Design review of a nanobody against Mesonia arsenate reductase

The target was arsenate reductase from Mesonia, possibly a single domain of the enzyme.

Target sequence: MALLARDDRQMVLLYHPDIELGKQCFATAQAAEIKVLSINLEKNNISDTEWVEVSKLLNKSLPEMINQQHPVFKEIYGDSQPKLDQHDAIKILNKHPETLVYPIAIRGNQALQATKTADITKLFSSDSKGFDKKAIKSNENR

Starting nanobody, numbered sequentially along the chain: QVQLVESGGGLVQPGRSLRLSCAASGYSVDMYAFAWYRQAPGKQRELVASINAFGDINYADSVKGRFTISRDNGKNTVYLQMNSLKPEDTAVYYCNVAAGKYWGQGTQVTVSS

Co-folded model of the target and the binder:
């Protein structure tokens, strides 16, 4: 059973190991100084509700999270190429997670698609540029 | 392993009906595209009907209104109901899955007086 935590104390990485960017993000996540829960989508499922939650955090529709040019779509669509709705996208992601277009990193209420390996490092730090929930006061000021 | 087993072909008179079945293993009928093709002697194999993972259905113009493709997820089987058969429907009918990745052995349909 896949576990998706919306917890500021760890990052969750959703990836597929057959995708080179996914393997690279996994390796980079292992070097992180924060706790990372890496979910290998080849071996683990997440729930339909978790897919919807991820799409909301990304502010993207579920069809936008799918590489619709993946060769498997010929097997799924055949000669028919209808517009995917949310139900279709979940069905596809559950059966063919290798169609996930980018790895996804999640920490707390933040999520991003990693279009390059370095993107996931944006969620490693709580420093001043990326962390506005708790302002760090200068020692001069207080 | 993938298997597609067609059945239901035979010799029938014009105007009669046949129902073809394609029992599938290895591929779920509700997750992949299934299609019926036919090939008459001396002609190219042609699409007759298809149903994809989403339930979208397409028919060749020559069979619209006479043929109906359907599936039964519980039996993992795709059907072709062929009504008002004509001599020009005479062919070997093939089931395929995954956009031509796997094919059955075919079943003969002969429509003749």
């Amino acid at each position: 059973m896949a576990l998706l935590a919306r917890d500021d104390r760890q990052m969750v990485l959703l990836y597929h190991p057959d995708i080179e960017l996914g393997k690279q993000c996994f390796a980079t996540a292992q070097a992180a100084e924060i706790k990372v829960l890496s979910i290998n989508l080849e071996k683990n499922n997440i729930s339909d509700t978790e897919w919807v939650e991820v799409s909301k955090l990304l502010n993207k529709s579920l069809p936008e999270m799918i590489n619709q040019q993946h060769p498997v779509f010929k097997e799924i669509y055949g000669d028919s190429q209808p517009k995917l709705d949310q139900h279709d996208a979940i069905k596809i992601l559950n059966k063919h997670p290798e169609t996930l277009v980018y790895p996804i990193a999640i920490r707390g209420n933040q999520a991003l698609q990693a279009t390059k390996t370095a993107d996931i490092t944006k969620l490693f730090s709580s420093d001043s540029k990326g962390f506005d929930k708790k302002a760090i006061k200068s020692n001069e000021n207080r | 392993q993938v298997q597609l087993v067609e059945s239901g072909g035979g010799l029938v008179q014009p105007g009669r009906s046949l129902r073809l079945s394609c029992a599938a293993s290895g591929y779920s009928v509700d997750m992949y595209a299934f299609a019926w093709y036919r090939q008459a002697p001396g002609k190219q194999r042609e699409l007759v009907a298809s149903i994809n993972a989403f339930g979208d259905i397409n028919y060749a113009d020559s069979v619209k209104g006479r043929f109906t493709i359907s599936r039964d997820n519980g039996k993992n089987t795709v059907y072709l109901q062929m009504n008002s058969l004509k001599p020009e429907d005479t062919a070997v009918y093939y089931c395929n899955v995954a956009a031509g990745k796997y094919w059955g052995q075919g079943t003969q349909v002969t429509v003749s007086s």

All structures and outcomes described here came from computational predictions of the binding interface, and none was measured.

The first trial was N52R, in the binder's CDR2. Asn52 lay against the target's Tyr77 and hydrogen-bonded to that residue's backbone. In the prediction, the N52R mutant looked like a step backward from the starting design. The variant could not be placed reliably on the target, so there were no new contacts to interpret. Arginine may have been too long for a position where a short amide reached the target's main chain. The starting design remained the running best.

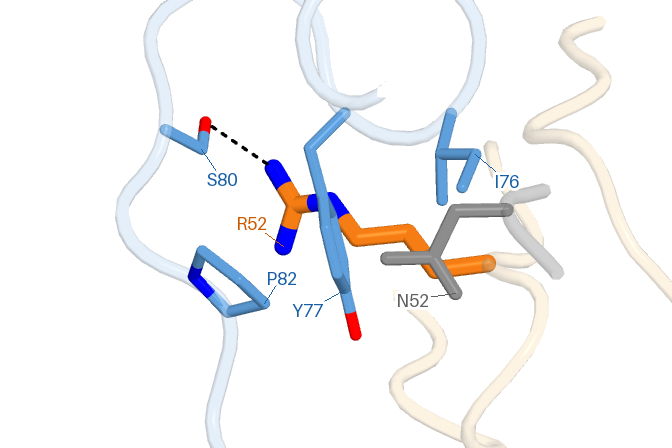
N52R is shown near the target's Tyr77, Ser80 and Pro82, with the old side chain in gray, the new one in orange and target residues in blue. The close-ups each come from a single predicted structure, whose polar contacts are dashed; only those that persist from model to model count as bonds in the text.

Trial 2, N52W, replaced the same asparagine, with its hydrogen bond to the target's Tyr77, by a large aromatic residue. With N52W, the binder was predicted to hold the target less avidly. Again the modelled complex was too uncertain to read. Tryptophan and arginine differ in chemistry but are both much larger than asparagine, so excess size and loss of the amide were plausible common causes. Asn52 was kept.

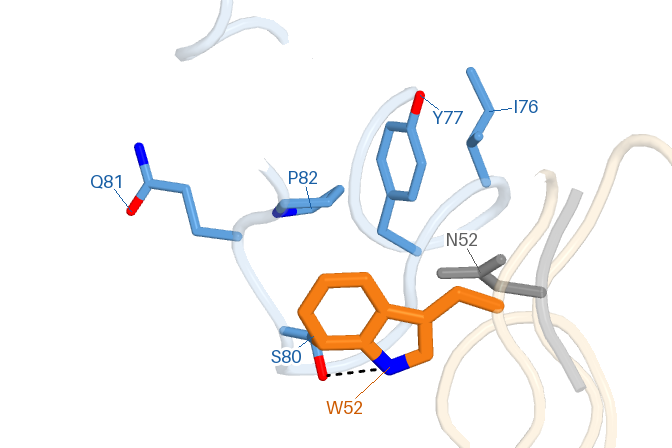
N52W is shown with the target's Ile76, Tyr77 and Ser80 through Pro82.

Trial 3 was A33L, in CDR1, where the backbone of Ala33 hydrogen-bonded to the backbone of the target's Glu75. The variant's predicted engagement with the target intensified. Leu33 kept that bond and added a main-chain bond to the target's Ile76, while the binder's neighboring Tyr32 also came to rest against Ile76. The new contacts did not involve the leucine side chain itself, which suggested that a larger residue helped by settling the loop against the target's backbone. A33L was carried forward into the running best.

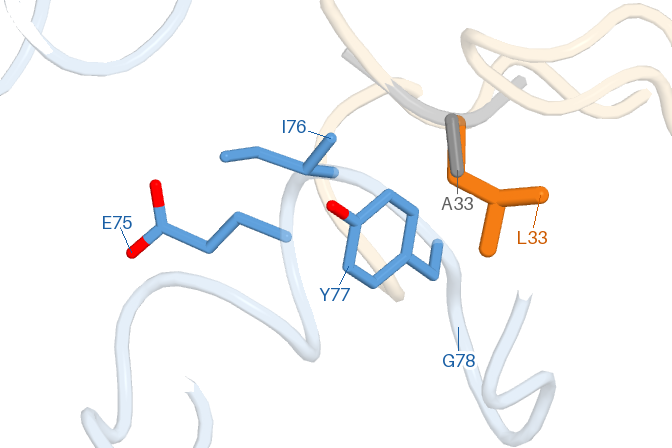
A33L is shown beside the target's Glu75, Ile76, Tyr77 and Gly78.

Trial 4, F54A, removed an aromatic ring from CDR2. In the running best, Phe54 touched the target's Tyr77, Pro82, Leu84 and Asp88. Predicted affinity for the target after F54A was greatly improved. Ala54 touched only Tyr77, and the binder's Ala53 gained contact with that same tyrosine. The ring may have propped CDR2 away from Tyr77, or covered the charged Asp88 without offering it a polar partner. Either way, its broad reach had been a poor guide to its value. F54A joined A33L in the running best.

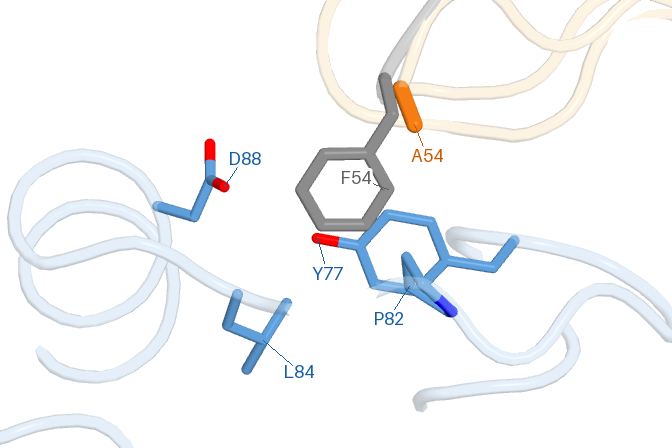
F54A is shown with the target's Tyr77, Pro82, Leu84 and Asp88.

Trial 5, L33Y, returned to CDR1, where Leu33 paired through its backbone with the target's Glu75 and Ile76. Set against the running best, the L33Y variant was predicted to bind about the same. Tyr33 preserved the pairing and also leaned on the target's Tyr77 and Gly78. The added surface brought no clear benefit, consistent with the main chain doing most of the work at this position. Leu33 stayed.

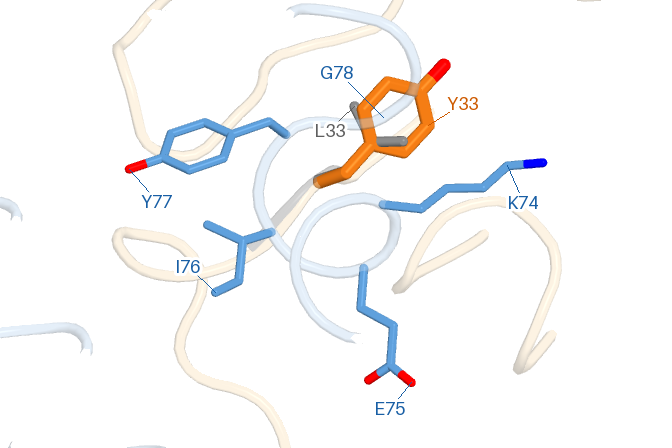
L33Y is shown along the target segment from Lys74 to Gly78.

Trial 6 was A98L, in CDR3, where Ala98 sat against the target's Glu75. The A98L mutant looked like a setback in the computed comparison. Leu98 still touched Glu75, but the salt bridge between that glutamate and the binder's Lys101 disappeared. The larger nonpolar side chain probably got in the way of the charge pair while supplying nothing to replace it. The mutation was dropped.

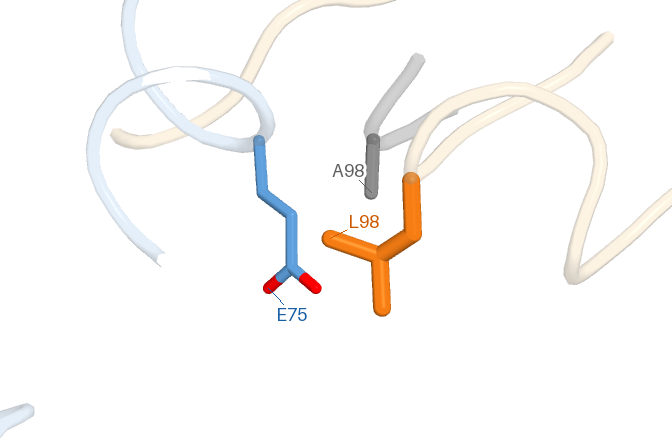
A98L is shown next to the target's Glu75.

Trial 7, A53G, took a methyl group out of CDR2. Ala53 made a backbone-to-backbone hydrogen bond with the target's Ile76 and nestled against Ile76 and Tyr77. With A53G, the binder was expected to hold the target much as before. Gly53 lost the packing but retained the hydrogen bond, suggesting that the methyl contributed little as long as the backbone stayed in place. The running best kept Ala53.

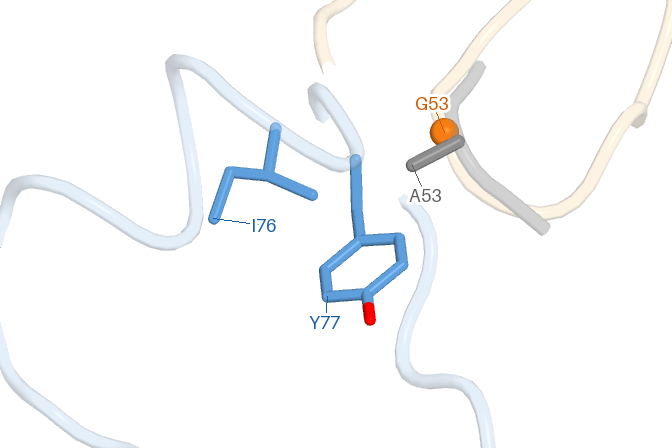
A53G is shown with the target's Ile76 and Tyr77.

Trial 8, A53V, put a branched side chain in place of the same alanine, which bonded to the target's Ile76 and touched Tyr77 as well. The variant's modelled engagement with the target faded. Val53 reproduced the alanine's contacts, but the adjacent binder residue, Ala54, came away from Tyr77. Taken with the glycine result, this pointed to a tight spot where removing bulk was tolerated and adding it displaced a neighbor. A53V was not adopted.

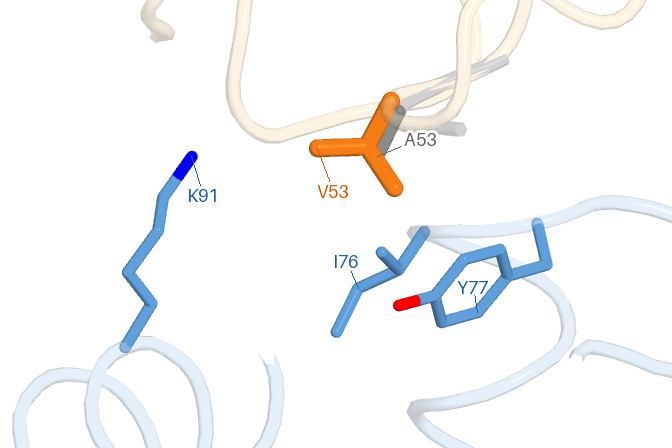
A53V is shown among the target's Ile76, Tyr77 and Lys91.

Trial 9, A98R, introduced a positive charge in CDR3 where Ala98 touched the target's Glu75. Computed affinity after A98R was reduced. Arg98 lay against Glu75 and formed its own salt bridge to it, but the binder's Lys101 lost its bridge and Tyr32 lost its contact with the glutamate. The arginine thus appeared to displace existing partners of Glu75. Leucine had also broken the Lys101 bridge, so size seemed a likelier problem here than charge. Ala98 was retained.

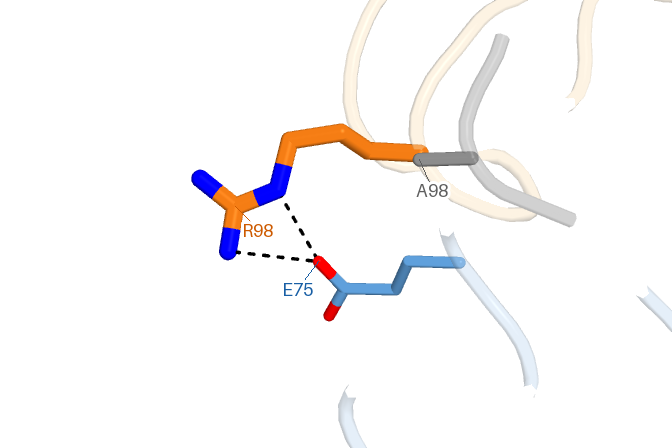
A98R is shown beside the target's Glu75.

Trial 10 was L33F, at the CDR1 leucine whose main chain bonded to the target's Glu75 and Ile76. The L33F variant and the running best came out about level in predicted binding. Phe33 held those bonds and reached the target's Tyr77 and Gly78, and the binder's Lys101 picked up a packing contact with Glu75. An aromatic ring seemed to fit here with or without a hydroxyl, yet offered no evident advantage over leucine. The running best was unchanged.

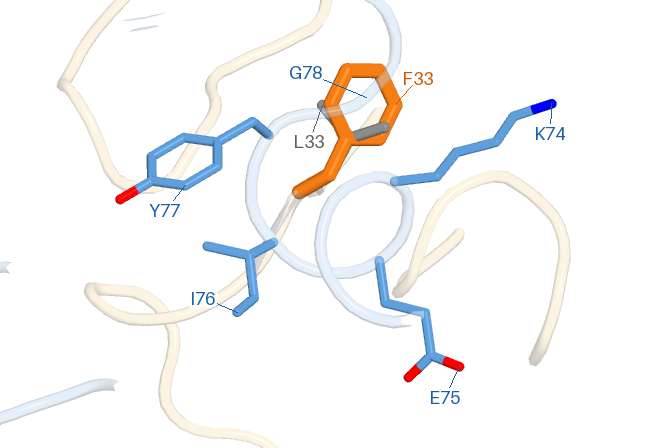
L33F is shown with the target's residues Lys74 through Gly78.

Trial 11, N52T, exchanged one small polar residue for another in CDR2. In the running best, Asn52 rested on the target's Tyr77, bonded to its backbone and also hydrogen-bonded to the target's Ser80. As modelled, the N52T mutant looked like a step down. Thr52 stayed against Tyr77 but made no hydrogen bonds to the target. Being small and polar was apparently insufficient, perhaps because threonine's hydroxyl lacks the reach and geometry of the asparagine amide. Asn52 remained.

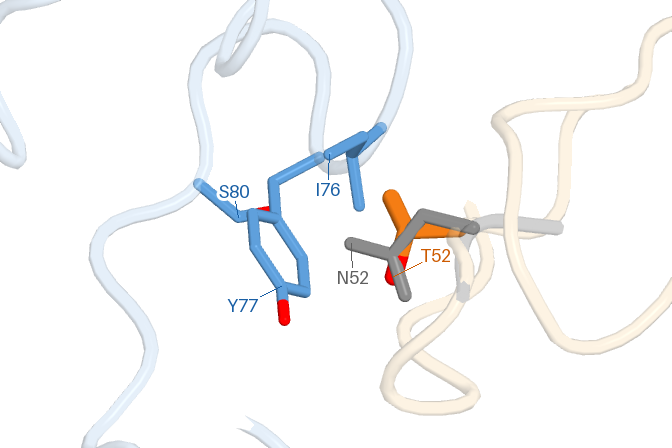
N52T is shown near the target's Ile76, Tyr77 and Ser80.

Trial 12, L33V, shortened the side chain of Leu33, the CDR1 residue paired with the backbone of the target's Glu75 and Ile76. With L33V, the binder was predicted to bind about as avidly as before. Val33 maintained the pairing and touched the target's Tyr77 and Gly78, and the binder's Lys101 again settled against Glu75. Valine, leucine, phenylalanine and tyrosine had all supported the Ile76 bond that alanine lacked, so the position seemed to need some bulk without demanding a particular shape. Leu33 was kept.

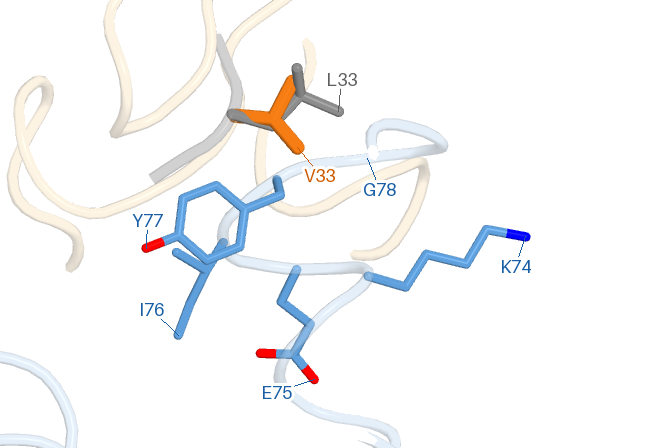
L33V is shown against the target stretch from Lys74 to Gly78.

Trial 13, N52L, substituted a nonpolar residue of similar size for the CDR2 asparagine that hydrogen-bonded to the target's Tyr77 and Ser80. The variant's predicted engagement with the target fell sharply. Leu52 still touched Tyr77, but its side chain could form no hydrogen bonds. The binder's Ala53 also lost its bond and packing with the target's Ile76, and in CDR1 Tyr32 stopped packing against the target's His96. A new hydrogen bond from the binder's Tyr27 to the target's Glu75 did not compensate. The spread of these changes suggested that the Asn52 amide helped position the wider interface. N52L was discarded.

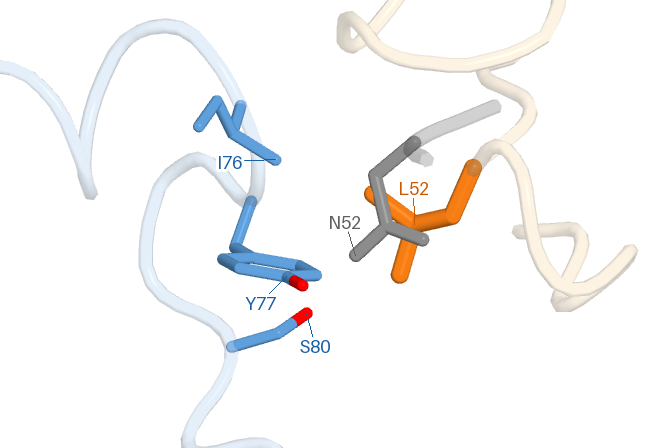
N52L is shown with the target's Ile76, Tyr77 and Ser80.

Trial 14 was Y32H, in CDR1. Tyr32 lay among the target's Glu75, Ile76, Lys95 and His96, and hydrogen-bonded to His96. Predicted affinity after Y32H was greatly reduced. His32 retained a hydrogen bond to His96 but lost all of the packing. That bond alone appeared insufficient, and the larger tyrosine ring probably mattered because it filled the space between separate stretches of the target chain. Tyr32 stayed in the running best.

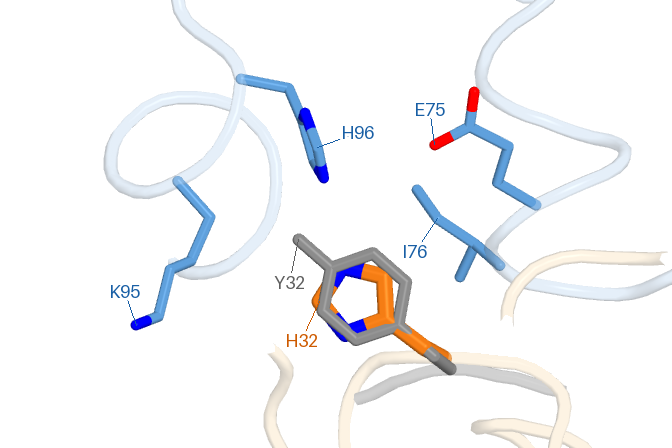
Y32H is shown among the target's Glu75, Ile76, Lys95 and His96.

Trial 15, D56P, altered a CDR2 residue at the edge of the interface, where Asp56 only grazed the target's Ser80. Compared with the running best, the D56P variant was predicted to bind more weakly. Pro56 had no consistent contact with the target. Nearby, the binder's Asn52 lost its hydrogen bonds to Tyr77 and Ser80, and Ala53 lost its backbone bond to Ile76, although the binder's Tyr27 gained a bond to Glu75. Proline restricts the backbone and has no amide hydrogen, so it may have reshaped the loop and pulled those residues out of alignment. Asp56 was kept.

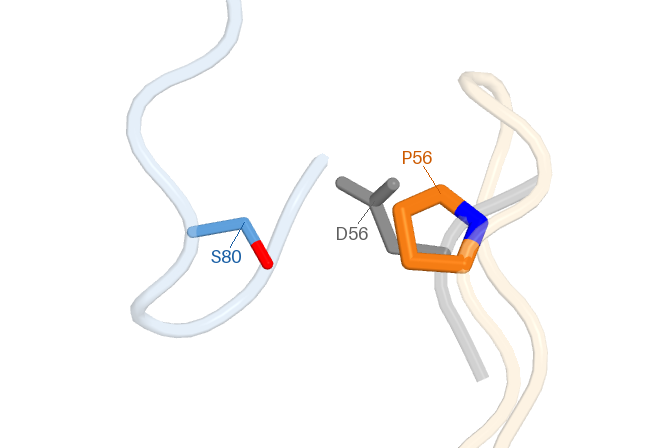
D56P is shown near the target's Ser80.

Trial 16, Y32I, put an aliphatic side chain in place of the CDR1 tyrosine that spanned the target's Glu75, Ile76, Lys95 and His96. In the prediction, the Y32I mutant looked like a large step backward. Ile32 merely brushed Glu75 and Ile76, and no longer reached Lys95 or His96. Neither a smaller polar ring nor a branched hydrophobic group had stood in for tyrosine, which implied that its length and broad flat face were important, possibly together with its hydroxyl. The mutation was not carried forward.

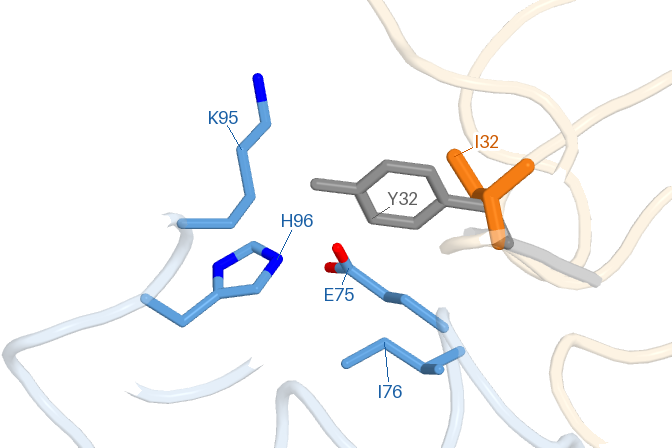
Y32I is shown with the target's Glu75, Ile76, Lys95 and His96.

The best design overall was A33L+F54A. It was predicted to bind far better than the starting nanobody, and its interface was modelled with confidence.

Final sequence: QVQLVESGGGLVQPGRSLRLSCAASGYSVDMYLFAWYRQAPGKQRELVASINAAGDINYADSVKGRFTISRDNGKNTVYLQMNSLKPEDTAVYYCNVAAGKYWGQGTQVTVSS

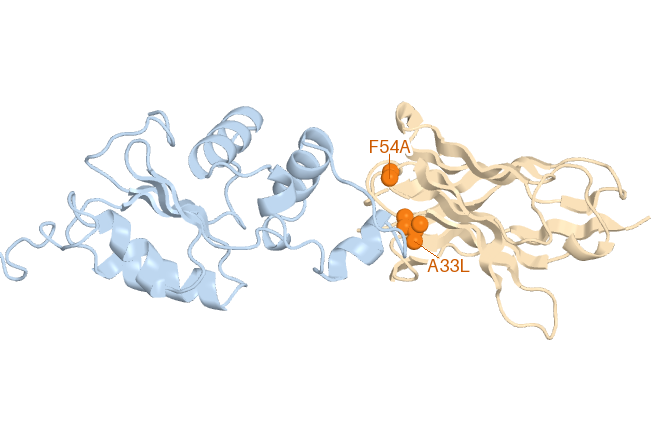
The final complex is shown with the target in pale blue, the binder in pale orange and the side chains changed by A33L+F54A as orange spheres.

The predictions favored a binder that followed the target's backbone from Glu75 to Tyr77, with hydrogen bonds from binder positions 33, 52 and 53. Position 33 did best with something larger than alanine, and leucine, valine, phenylalanine and tyrosine served about equally. Position 52 favored asparagine, which bonded to the target's Tyr77 and Ser80, over every replacement tried. Position 32 strongly favored tyrosine, which linked the target's Glu75 and Ile76 to its Lys95 and His96. The binder's Met31, against the target's Ile76, Lys91, Ile92 and Lys95, and its Ala99, against Lys74, also belonged to the interface, but their preferences went untested.

Around those anchors, the predictions favored small side chains: alanine or glycine at binder position 53, alanine at 54, and alanine at 98, where it left the binder's Lys101 free to pair with the target's Glu75. They argued against bulk at 53, 54 or 98, against giving up the amide at 52 or the tyrosine ring at 32, and against proline at 56. Added side-chain contact did not by itself improve predicted binding, and it was most useful to judge each mutation by what happened to its neighbors' contacts as well as its own.